Substitutions in a minibinder against a Bacillales GNAT family N-acetyltransferase

Target, a GNAT family N-acetyltransferase from Bacillales (possibly one domain of it): MQRAGGNKSGRAVGYVIIAGLTNPHGSIELMRITISAKGKGYGRRVLRQVKRWAFEEQQAHRLWLDVKEENERALNLYLSEGFVIEGKLRECLKTGERYESLLVLSMLSSEYRD

Starting minibinder, 82 residues: SKEAFRARALELIRQGMKIRAEAEARGGDDFFNSGDPDPADIAEIELVAEEPLGDIRLLRYRVRMKDGSELLIIAILKLPAQ

The two are predicted to dock like this:
Amino acid sequence: MQRAGGNKSGRAVGYVIIAGLTNPHGSIELMRITISAKGKGYGRRVLRQVKRWAFEEQQAHRLWLDVKEENERALNLYLSEGFVIEGKLRECLKTGERYESLLVLSMLSSEYRD
Amino acid sequence: SKEAFRARALELIRQGMKIRAEAEARGGDDFFNSGDPDPADIAEIELVAEEPLGDIRLLRYRVRMKDGSELLIIAILKLPAQ
């Protein structure tokens, strides 16, 4: 009678991809952070765990990423979380008939706080 | 089992690809500078940590690609209510 199994594995609401785990210069790349639900604060909470993992567990020197210049919400998240813009890859992406730029952001281990 | 962990990890990656596509279609908040990994290119996947974070749970997978590169992939799950 009681064979109705609940789905206890959960539902995916986002993912993170990180590269550079063996980079000899201690430079870890946050390649992607994608969250399906807006307005829940998940992006900030997950980003904080990524920073902790990178600097406390992996002892990275540098955690870096790039983001489309027009992606204001992501840019604002990273800036408010202490990342610093270090450069702009000018018109490096072609999307249809337009070209888009990427901003390169990073955080150094000396800038990370808890 | 190893086979069960691999199947679950691949399903979560596929779900993440749908989430990215939905965010892109809406002009969304997702950032990307590279494509999603193709599940067919994964040589090995191992769950290395599982952590609660409030109402979500983070599953950390070490992923070795067939070309020898390694990634850390974190699946973000919303758990059913108790």
């Amino acid at each position: 009678m009681q064979r109705a199994g609940g789905n206890k594995s959960g539902r995916a609401v986002g993912y993170v991809i990180i590269a550079g785990l063996t980079n000899p210069h201690g430079s870890i790349e946050l390649m992607r952070i994608t969250i399906s639900a807006k307005g829940k604060g998940y992006g900030r909470r997950v980003l904080r765990q990524v920073k902790r993992w990178a600097f406390e567990e992996q002892q990275a020197h540098r955690l870096w990423l790039d983001v489309k210049e027009e992606n204001e919400r992501a840019l604002n998240l990273y800036l408010s979380e202490g990342f610093v813009i270090e450069g702009k890859l000018r018109e490096c992406l072609k999307t249809g008939e337009r070209y888009e730029s990427l901003l390169v952001l990073s955080m150094l281990s000396s800038e990370y706080r808890d | 089992s190893k086979e069960a962990f691999r199947a679950r990890a691949l399903e979560l990656i596929r779900q993440g690809m749908k989430i990215r596509a939905e965010a892109e279609a809406r002009g969304g908040d997702d950032f990307f500078n590279s494509g999603d990994p193709d599940p067919a290119d994964i040589a090995e996947i191992e769950l290395v940590a599982e952590e609660p974070l409030g109402d979500i749970r983070l599953l950390r997978y070490r992923v070795r690609m067939k070309d020898g590169s390694e990634l850390l992939i974190i699946a973000i799950l919303k758990l059913p209510a108790q």

The site centered on a target strand running from Arg11 to Ala19, with which the binder's third strand paired through backbone hydrogen bonds. The binder's first two strands met a target helix bearing Tyr42, Arg45, Gln49 and Trp53. Its first helix and the following loop lay against target Ala12, Tyr15 and Ile17 and reached target Arg32, Ile33 and Tyr78. All structures and binding effects described here were computed, not measured.

Each design was made from, and compared with, the best sequence up to that point, called the parent sequence. Target residues are labeled as such; all others belong to the binder.

Design 1. Applied to the starting sequence, Arg20 to Lys, Gly28 to Ala and Ala75 to Phe were predicted to be binding-neutral. Lys20 in the helix and Phe75 in the third strand both gained packing against target Tyr15, but Lys20 kept a positive charge beside target Arg32. Losses elsewhere, including the contact of Pro37 with target Ile17, may have offset the gains.

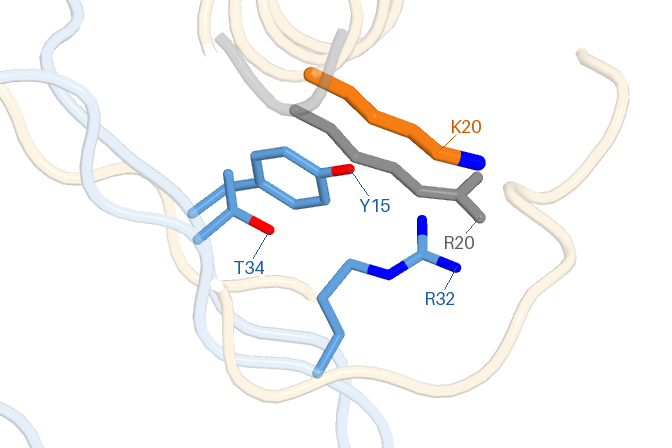
Arg20 to Lys beside target Tyr15, Arg32 and Thr34, with the old side chain in gray, the new one in orange and target residues in blue. Each close-up shows one of several predicted models, with close polar atoms joined by dashes; the description keeps to bonds found in a majority of the models.

Design 2. Against the target, Arg8 to Tyr, Phe31 to Glu and Ser34 to Gln made for an unchanged binder in the prediction. In the loop, Glu31 touched target Ala74, whereas the phenyl ring had rested against target Arg32, Ile33 and Tyr78. Gln34 added packing with target Met31, and Tyr8 in the helix with target Ser9, possibly compensating for the ring.

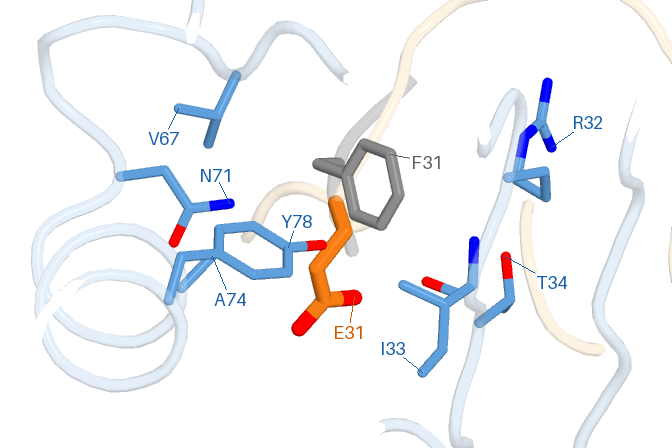
Phe31 to Glu among target Arg32, Ile33, Ala74 and Tyr78.

Design 3. The variant with Ile74 to Trp and Lys78 to Asp was set against the parent sequence, and its computed binding was indistinguishable. Both third-strand positions kept their backbone pairing. Trp74 reached beyond target Val16 to target Ile18, Gln49, Val50 and Trp53, while Asp78 exchanged a hydrogen bond to target Tyr42 for additional bonds to the target backbone. The contacts did not explain why the broader packing brought no gain.

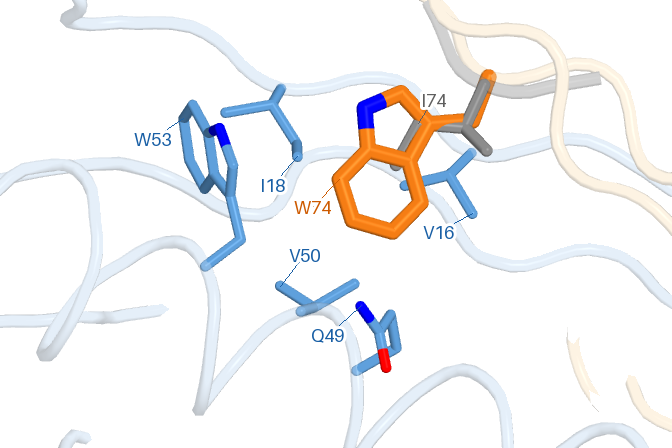
Ile74 to Trp with target Val16, Ile18, Gln49, Val50 and Trp53.

Design 4. Arg8 to Gln and Leu72 to Ile, compared with the parent sequence, were predicted to preserve affinity. Gln8, like the arginine, only grazed target Ser9. In the third strand, Ile72 kept the backbone bond to target Ile18 and the packing against target Ile18 and Trp53, and added target Leu21. This nonpolar patch appeared to accept either aliphatic isomer.

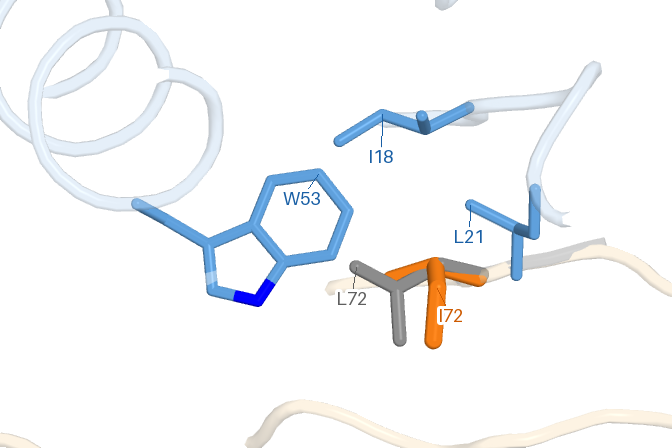
Leu72 to Ile beside target Ile18, Leu21 and Trp53.

Design 5. Applied to the parent sequence, Phe31 to Trp and Phe32 to Leu were modeled as binding-neutral. Trp31 left the surface formed by target Arg32, Ile33 and Tyr78 and lay against target Lys68, while Leu32 made closer contact with target Arg32. The loop seemed able to accommodate the larger ring by rearranging.

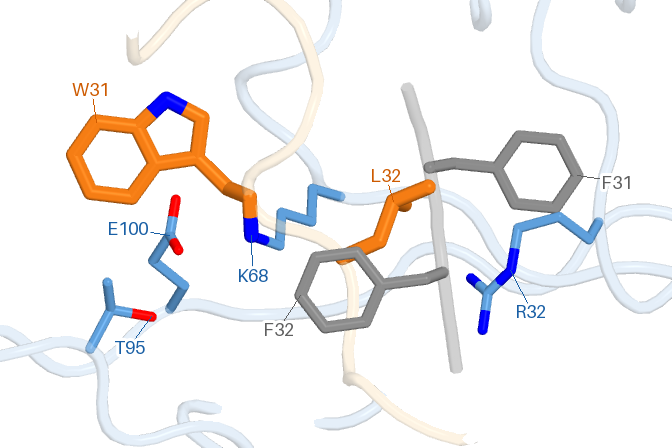
Phe31 to Trp and Phe32 to Leu near target Arg32 and Lys68, with the old binder laid onto the new pose.

Design 6. Ile19 to Ala and Phe31 to Tyr made for a binder of unchanged predicted affinity. Shortening helix residue 19 removed its packing against target Ala12, Val13, Gly14 and Ser36. Tyr31 formed a backbone hydrogen bond with target Ile33 and settled among target Ile33, Ile35, Ala74 and Leu77. A loss at the helix and a gain at the loop may have canceled.

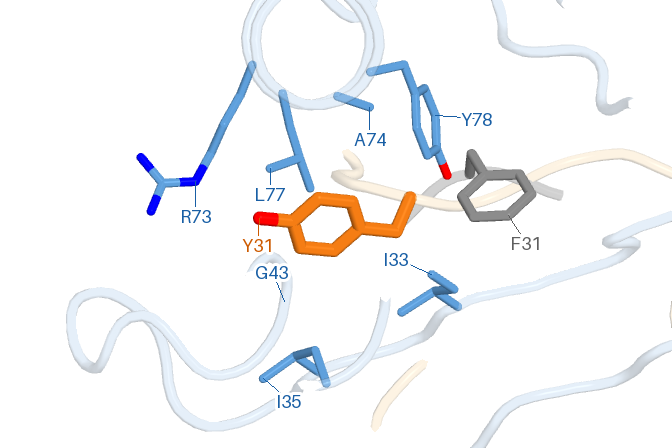
Phe31 to Tyr among target Ile33, Ile35, Ala74 and Leu77.

Design 7. With Asn33 to Ser, Lys78 to Asp and Leu79 to Gln, predicted binding was indistinguishable from that of the parent sequence. Asp78 formed a salt bridge with target Arg11 but lacked the lysine's hydrogen bond to target Tyr42, plausibly an even trade. Loop residue 33 only brushed the target before and after, and Gln79 lost the leucine's marginal contact with target Ser9 and Gly10.

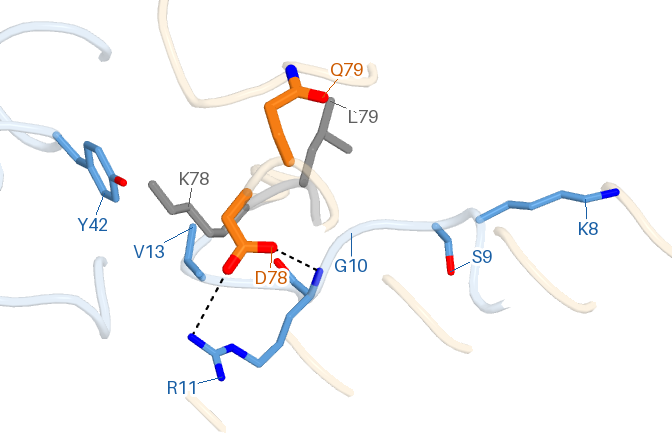
Lys78 to Asp and Leu79 to Gln near target Ser9, Gly10, Arg11 and Tyr42.

Design 8. Phe31 to Leu and Leu77 to Ile were predicted to preserve the affinity of the parent sequence. Leu31 retained contact with target Ile33 and Tyr78 and gained a backbone bond to the former, suggesting that an aliphatic group could stand in for the ring. In the third strand, Ile77 extended its packing from target Ala12 to target Gly10 and Arg11. The starting sequence remained the parent.

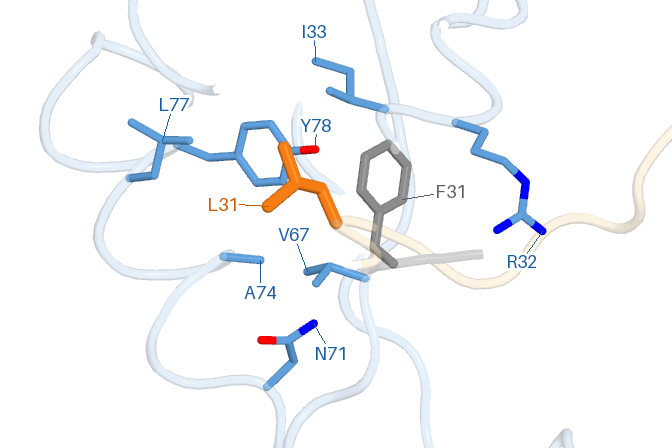
Phe31 to Leu with target Ile33, Ala74 and Tyr78.

Design 9. Applied to the parent sequence, Gly16 to Phe, Phe31 to Ile and Ile56 to Val were predicted to favor binding. Gly16 in the helix had scarcely reached target Tyr15, whereas Phe16 packed against it, joined by Ile19. Ile31 kept contact with target Tyr78 and exchanged target Arg32 and Ile33 for target Val67, and Val56 in the second strand stayed on target Tyr42. Covering target Tyr15 with an aromatic ring was a plausible source of the gain, although no substitution was tested alone. This design became the parent sequence.

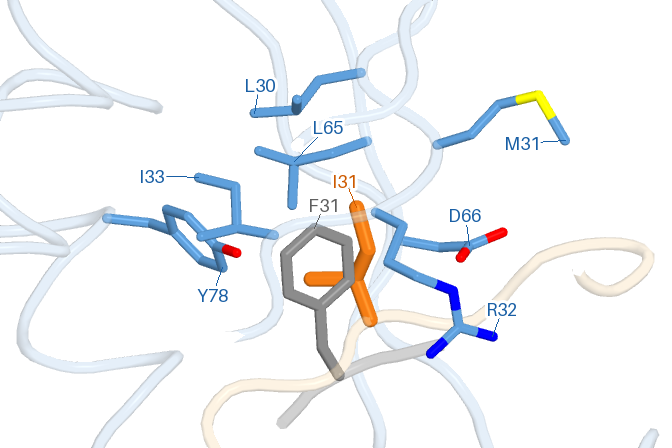
Phe31 to Ile among target Arg32, Ile33, Leu65, Asp66 and Tyr78.

Design 10. Against the target, Asp36 to Lys and Lys78 to Met made for an unchanged binder in the computation. Asp36 in the loop had bonded to target Tyr15 and paired with target Arg32; Lys36 paired with target Glu29 instead. Asp38 took over the former interactions, which probably cushioned the charge reversal. Met78 kept the backbone bond to target Arg11 and added packing against target Tyr42.

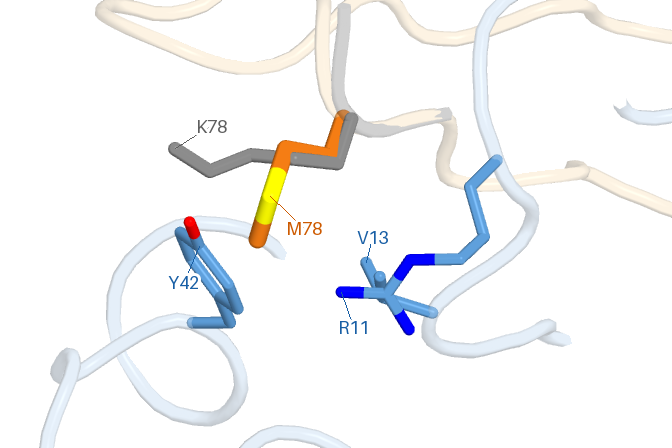
Lys78 to Met beside target Arg11, Val13 and Tyr42.

Design 11. The variant with Arg20 to Met, Asp55 to Asn and Leu72 to Arg was set against the parent sequence, and its predicted binding was inferior. Met20 removed a like charge near target Arg32, but neighboring Ile19 lost its packing on the target strand. Loop residue Asn55 kept the hydrogen bond to target Tyr42 while forfeiting the salt bridge to target Arg45. Arg72 no longer packed against target Ile18 and brought a charge to a nonpolar patch. Any of these losses could have contributed, and the design was discarded.

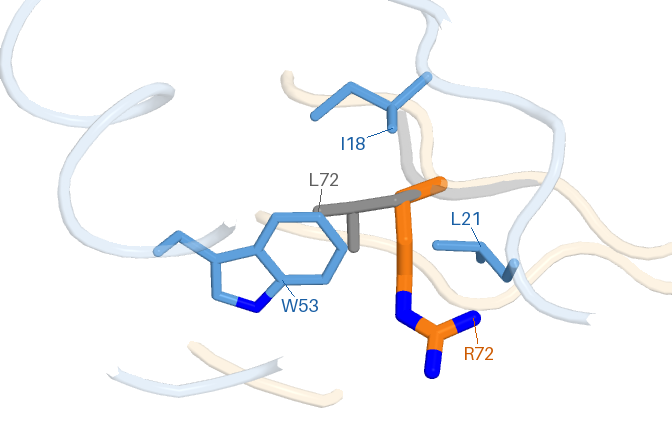
Leu72 to Arg beside target Ile18, Leu21 and Trp53.

Design 12. Phe32 to Trp and Ile73 to Val, compared with the parent sequence, were predicted to preserve affinity. Loop residue 32 moved from target Asp66 to target Lys68, Leu93 and Leu102, apparently a comparable resting place for a ring. In the third strand, Val73 made the same glancing contact with target Val16 and Ile17 as the isoleucine.

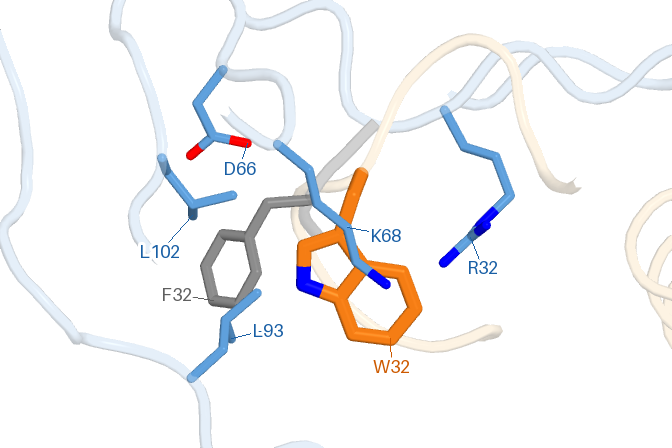
Phe32 to Trp with target Asp66, Lys68, Leu93 and Leu102.

Design 13. Applied together, Leu77 to Tyr, Lys78 to Glu and Pro80 to Lys were computed to be binding-neutral. Glu78 gained salt bridges to target Arg11 and Lys40, and Lys80 in the tail added a backbone bond to target Ser9. Tyr77 kept contact with target Ala12 but not target Arg11. The new polar interactions may have done little more than repay the cost of displacing water.

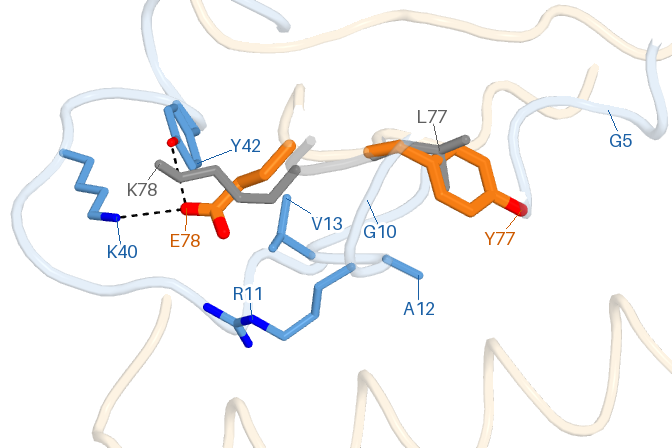
Lys78 to Glu and Leu77 to Tyr near target Arg11, Ala12, Lys40 and Tyr42.

Design 14. Phe32 to Tyr and Gln82 to Leu made for a binder of unchanged modeled strength. Tyr32 only skimmed target Asp66, against which the phenylalanine had packed. At the C terminus, Leu82 reached target Arg3, where the glutamine had made no lasting contact. The two effects were presumably small or opposed.

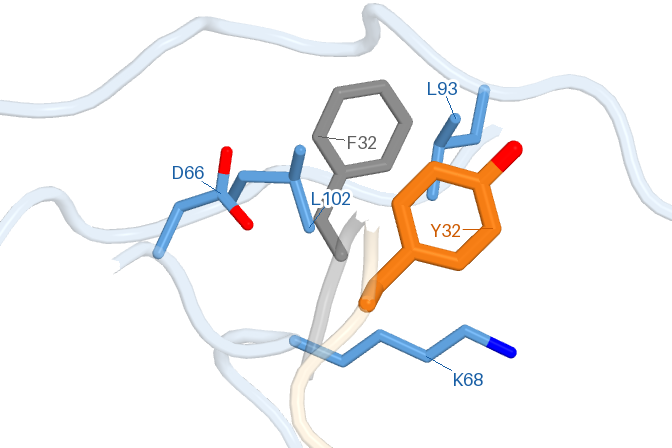
Phe32 to Tyr with target Asp66, Lys68, Leu93 and Leu102.

Design 15. The variant with Phe5 to Glu and Pro37 to Phe was set against the parent sequence, and its predicted binding was superior. Pro37 in the loop had hardly touched target Ile17, whereas Phe37 packed against this nonpolar side chain. In the helix, Gln15 gained a hydrogen bond to the backbone of target Ala12, and Phe16 packed against the same residue. Position 5 made no steady contact in either form, so Phe37 was the likelier cause, though an indirect effect of Glu5 was not excluded. This design became the parent sequence.

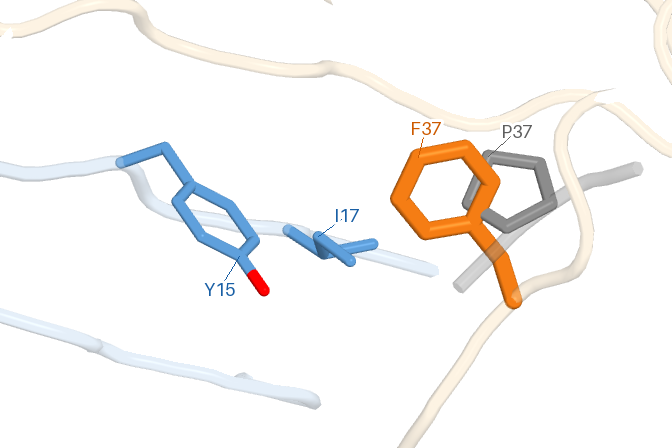
Pro37 to Phe beside target Tyr15 and Ile17.

Design 16. Gly28 to Ala and Ala75 to Pro, compared with the parent sequence, were predicted to preserve affinity. Ala28 brought the loop into faint contact with target Asn71, and Pro75, like the alanine, only grazed the target strand near target Gly14. Proline often disrupts strands, but the flanking backbone bonds to the target persisted, perhaps because residue 75 supplied none of them.

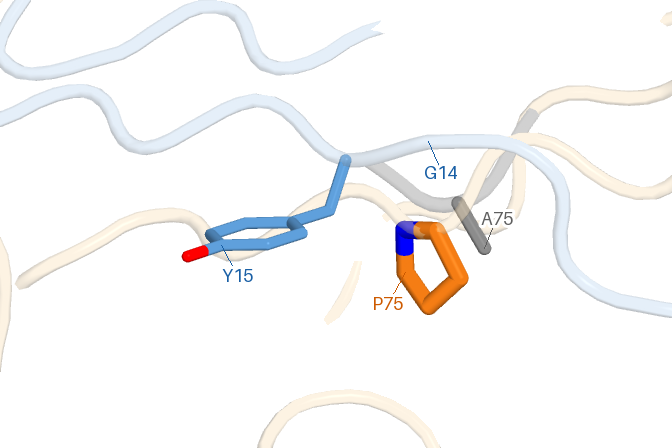
Ala75 to Pro beside target Gly14 and Tyr15.

Design 17. Applied to the parent sequence, Asn33 to Glu, Gly35 to Ser and Phe37 to Asp were predicted to disfavor binding. In this parent's loop, Asn33 had hydrogen-bonded to target Tyr78 and the backbone of target Ile33 and Asp66, and the Gly35 backbone to target Met31 and Arg32. These bonds disappeared, as did the packing of residue 37 against target Ile17. A new salt bridge from Glu33 to target Arg32 apparently could not make up for the combined losses, and the design was discarded.

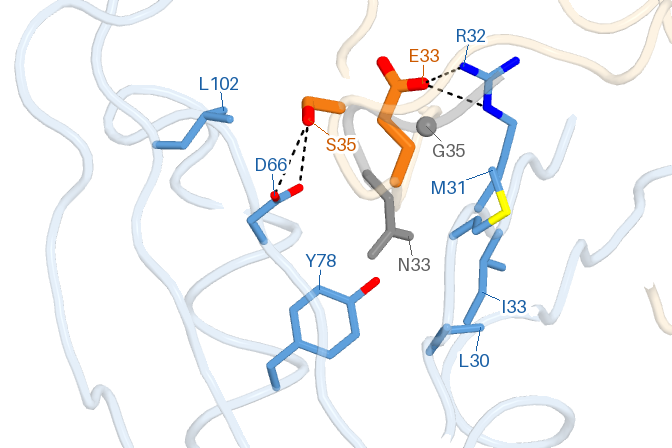
Asn33 to Glu and Gly35 to Ser among target Met31, Arg32, Ile33, Asp66 and Tyr78.

Design 18. Against the target, Glu70 to Arg, Ile74 to Thr and Leu77 to Met made for an unchanged binder in the prediction. Along the third strand, residue 70 remained peripheral and Met77 added contact with target Arg11. Thr74 lost side-chain packing against target Val16 but kept the backbone bond, suggesting that a small, uncharged, strand-favoring residue could suffice there.

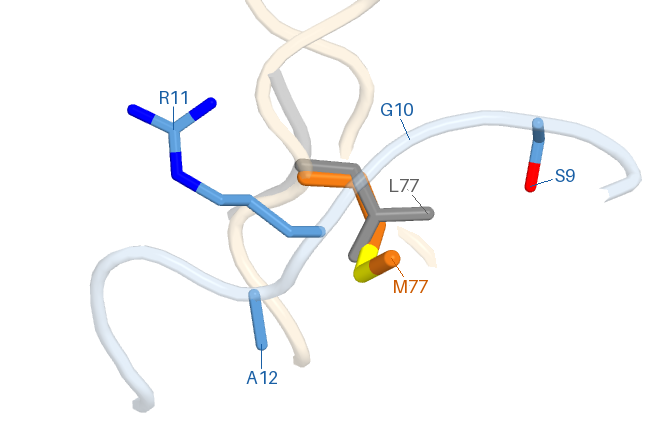
Leu77 to Met near target Ser9, Gly10, Arg11 and Ala12.

Design 19. With Arg20 to Ile, Asp30 to Met and Ile74 to Asp, computed binding was inferior to that of the parent sequence. Ile20 gained packing against target Gly14, Tyr15 and Thr34, and loop residue 30 stayed in loose contact only. Asp74 kept both the backbone bond and the packing with target Val16, but placed a carboxylate on a nonpolar surface. Desolvating that charge was a plausible penalty, since uncharged Trp and Thr had been tolerated, although the substitution was not isolated. The parent sequence was retained.

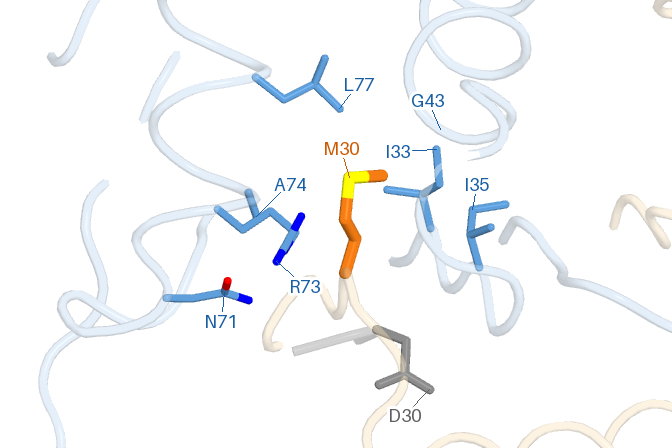
Asp30 to Met among target Ile33, Ile35, Asn71 and Ala74.

Design 15 had the best predicted binding overall, and its interface was modeled with confidence. It carried Gly16 to Phe, Phe31 to Ile and Ile56 to Val from design 9, together with Phe5 to Glu and Pro37 to Phe.

Final sequence: SKEAERARALELIRQFMKIRAEAEARGGDDIFNSGDFDPADIAEIELVAEEPLGDVRLLRYRVRMKDGSELLIIAILKLPAQ

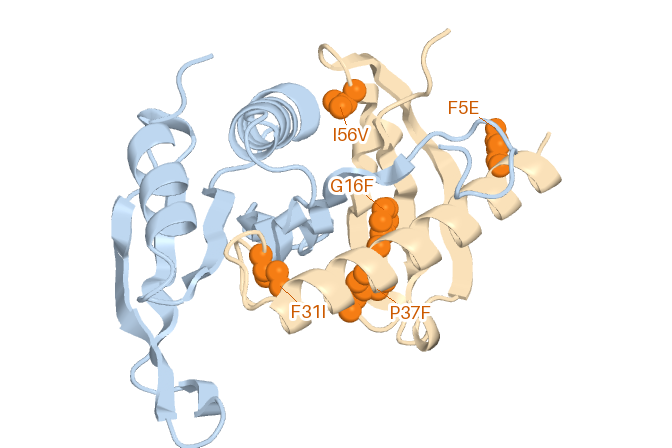
The whole final complex, with the target in pale blue, the binder in pale orange and the side chains that differ from the start as orange spheres.

The predictions favored a binder that paired with the target strand through the backbones of residues 72, 74, 76 and 78 and covered that strand's side chains with nonpolar groups. Each improvement included a new aromatic ring there, Phe16 against target Tyr15 and Phe37 against target Ile17, though neither was introduced alone. Aliphatic residues at 72 and 76 and an uncharged residue at 74 suited the adjoining hydrophobic surface. Along the target helix, the favored design kept aliphatic residues at 53, 56 and 58, with Asp55 paired to target Arg45. In its loop, Phe32 lay among target Ile33, Ile35, Ala74, Leu77 and Tyr78, while Asn33, Ser34 and Gly35 supplied hydrogen bonds; this geometry varied between designs and should be read cautiously.

Positions 31, 77 and 78 accepted diverse side chains, and extra contacts near the C terminus brought no predicted gain. The predictions disfavored designs that put a charge at 37, 72 or 74, removed the charge of Asp55, or disrupted the hydrogen bonds of Asn33 and Gly35, with each liability inferred from substitutions made in combination.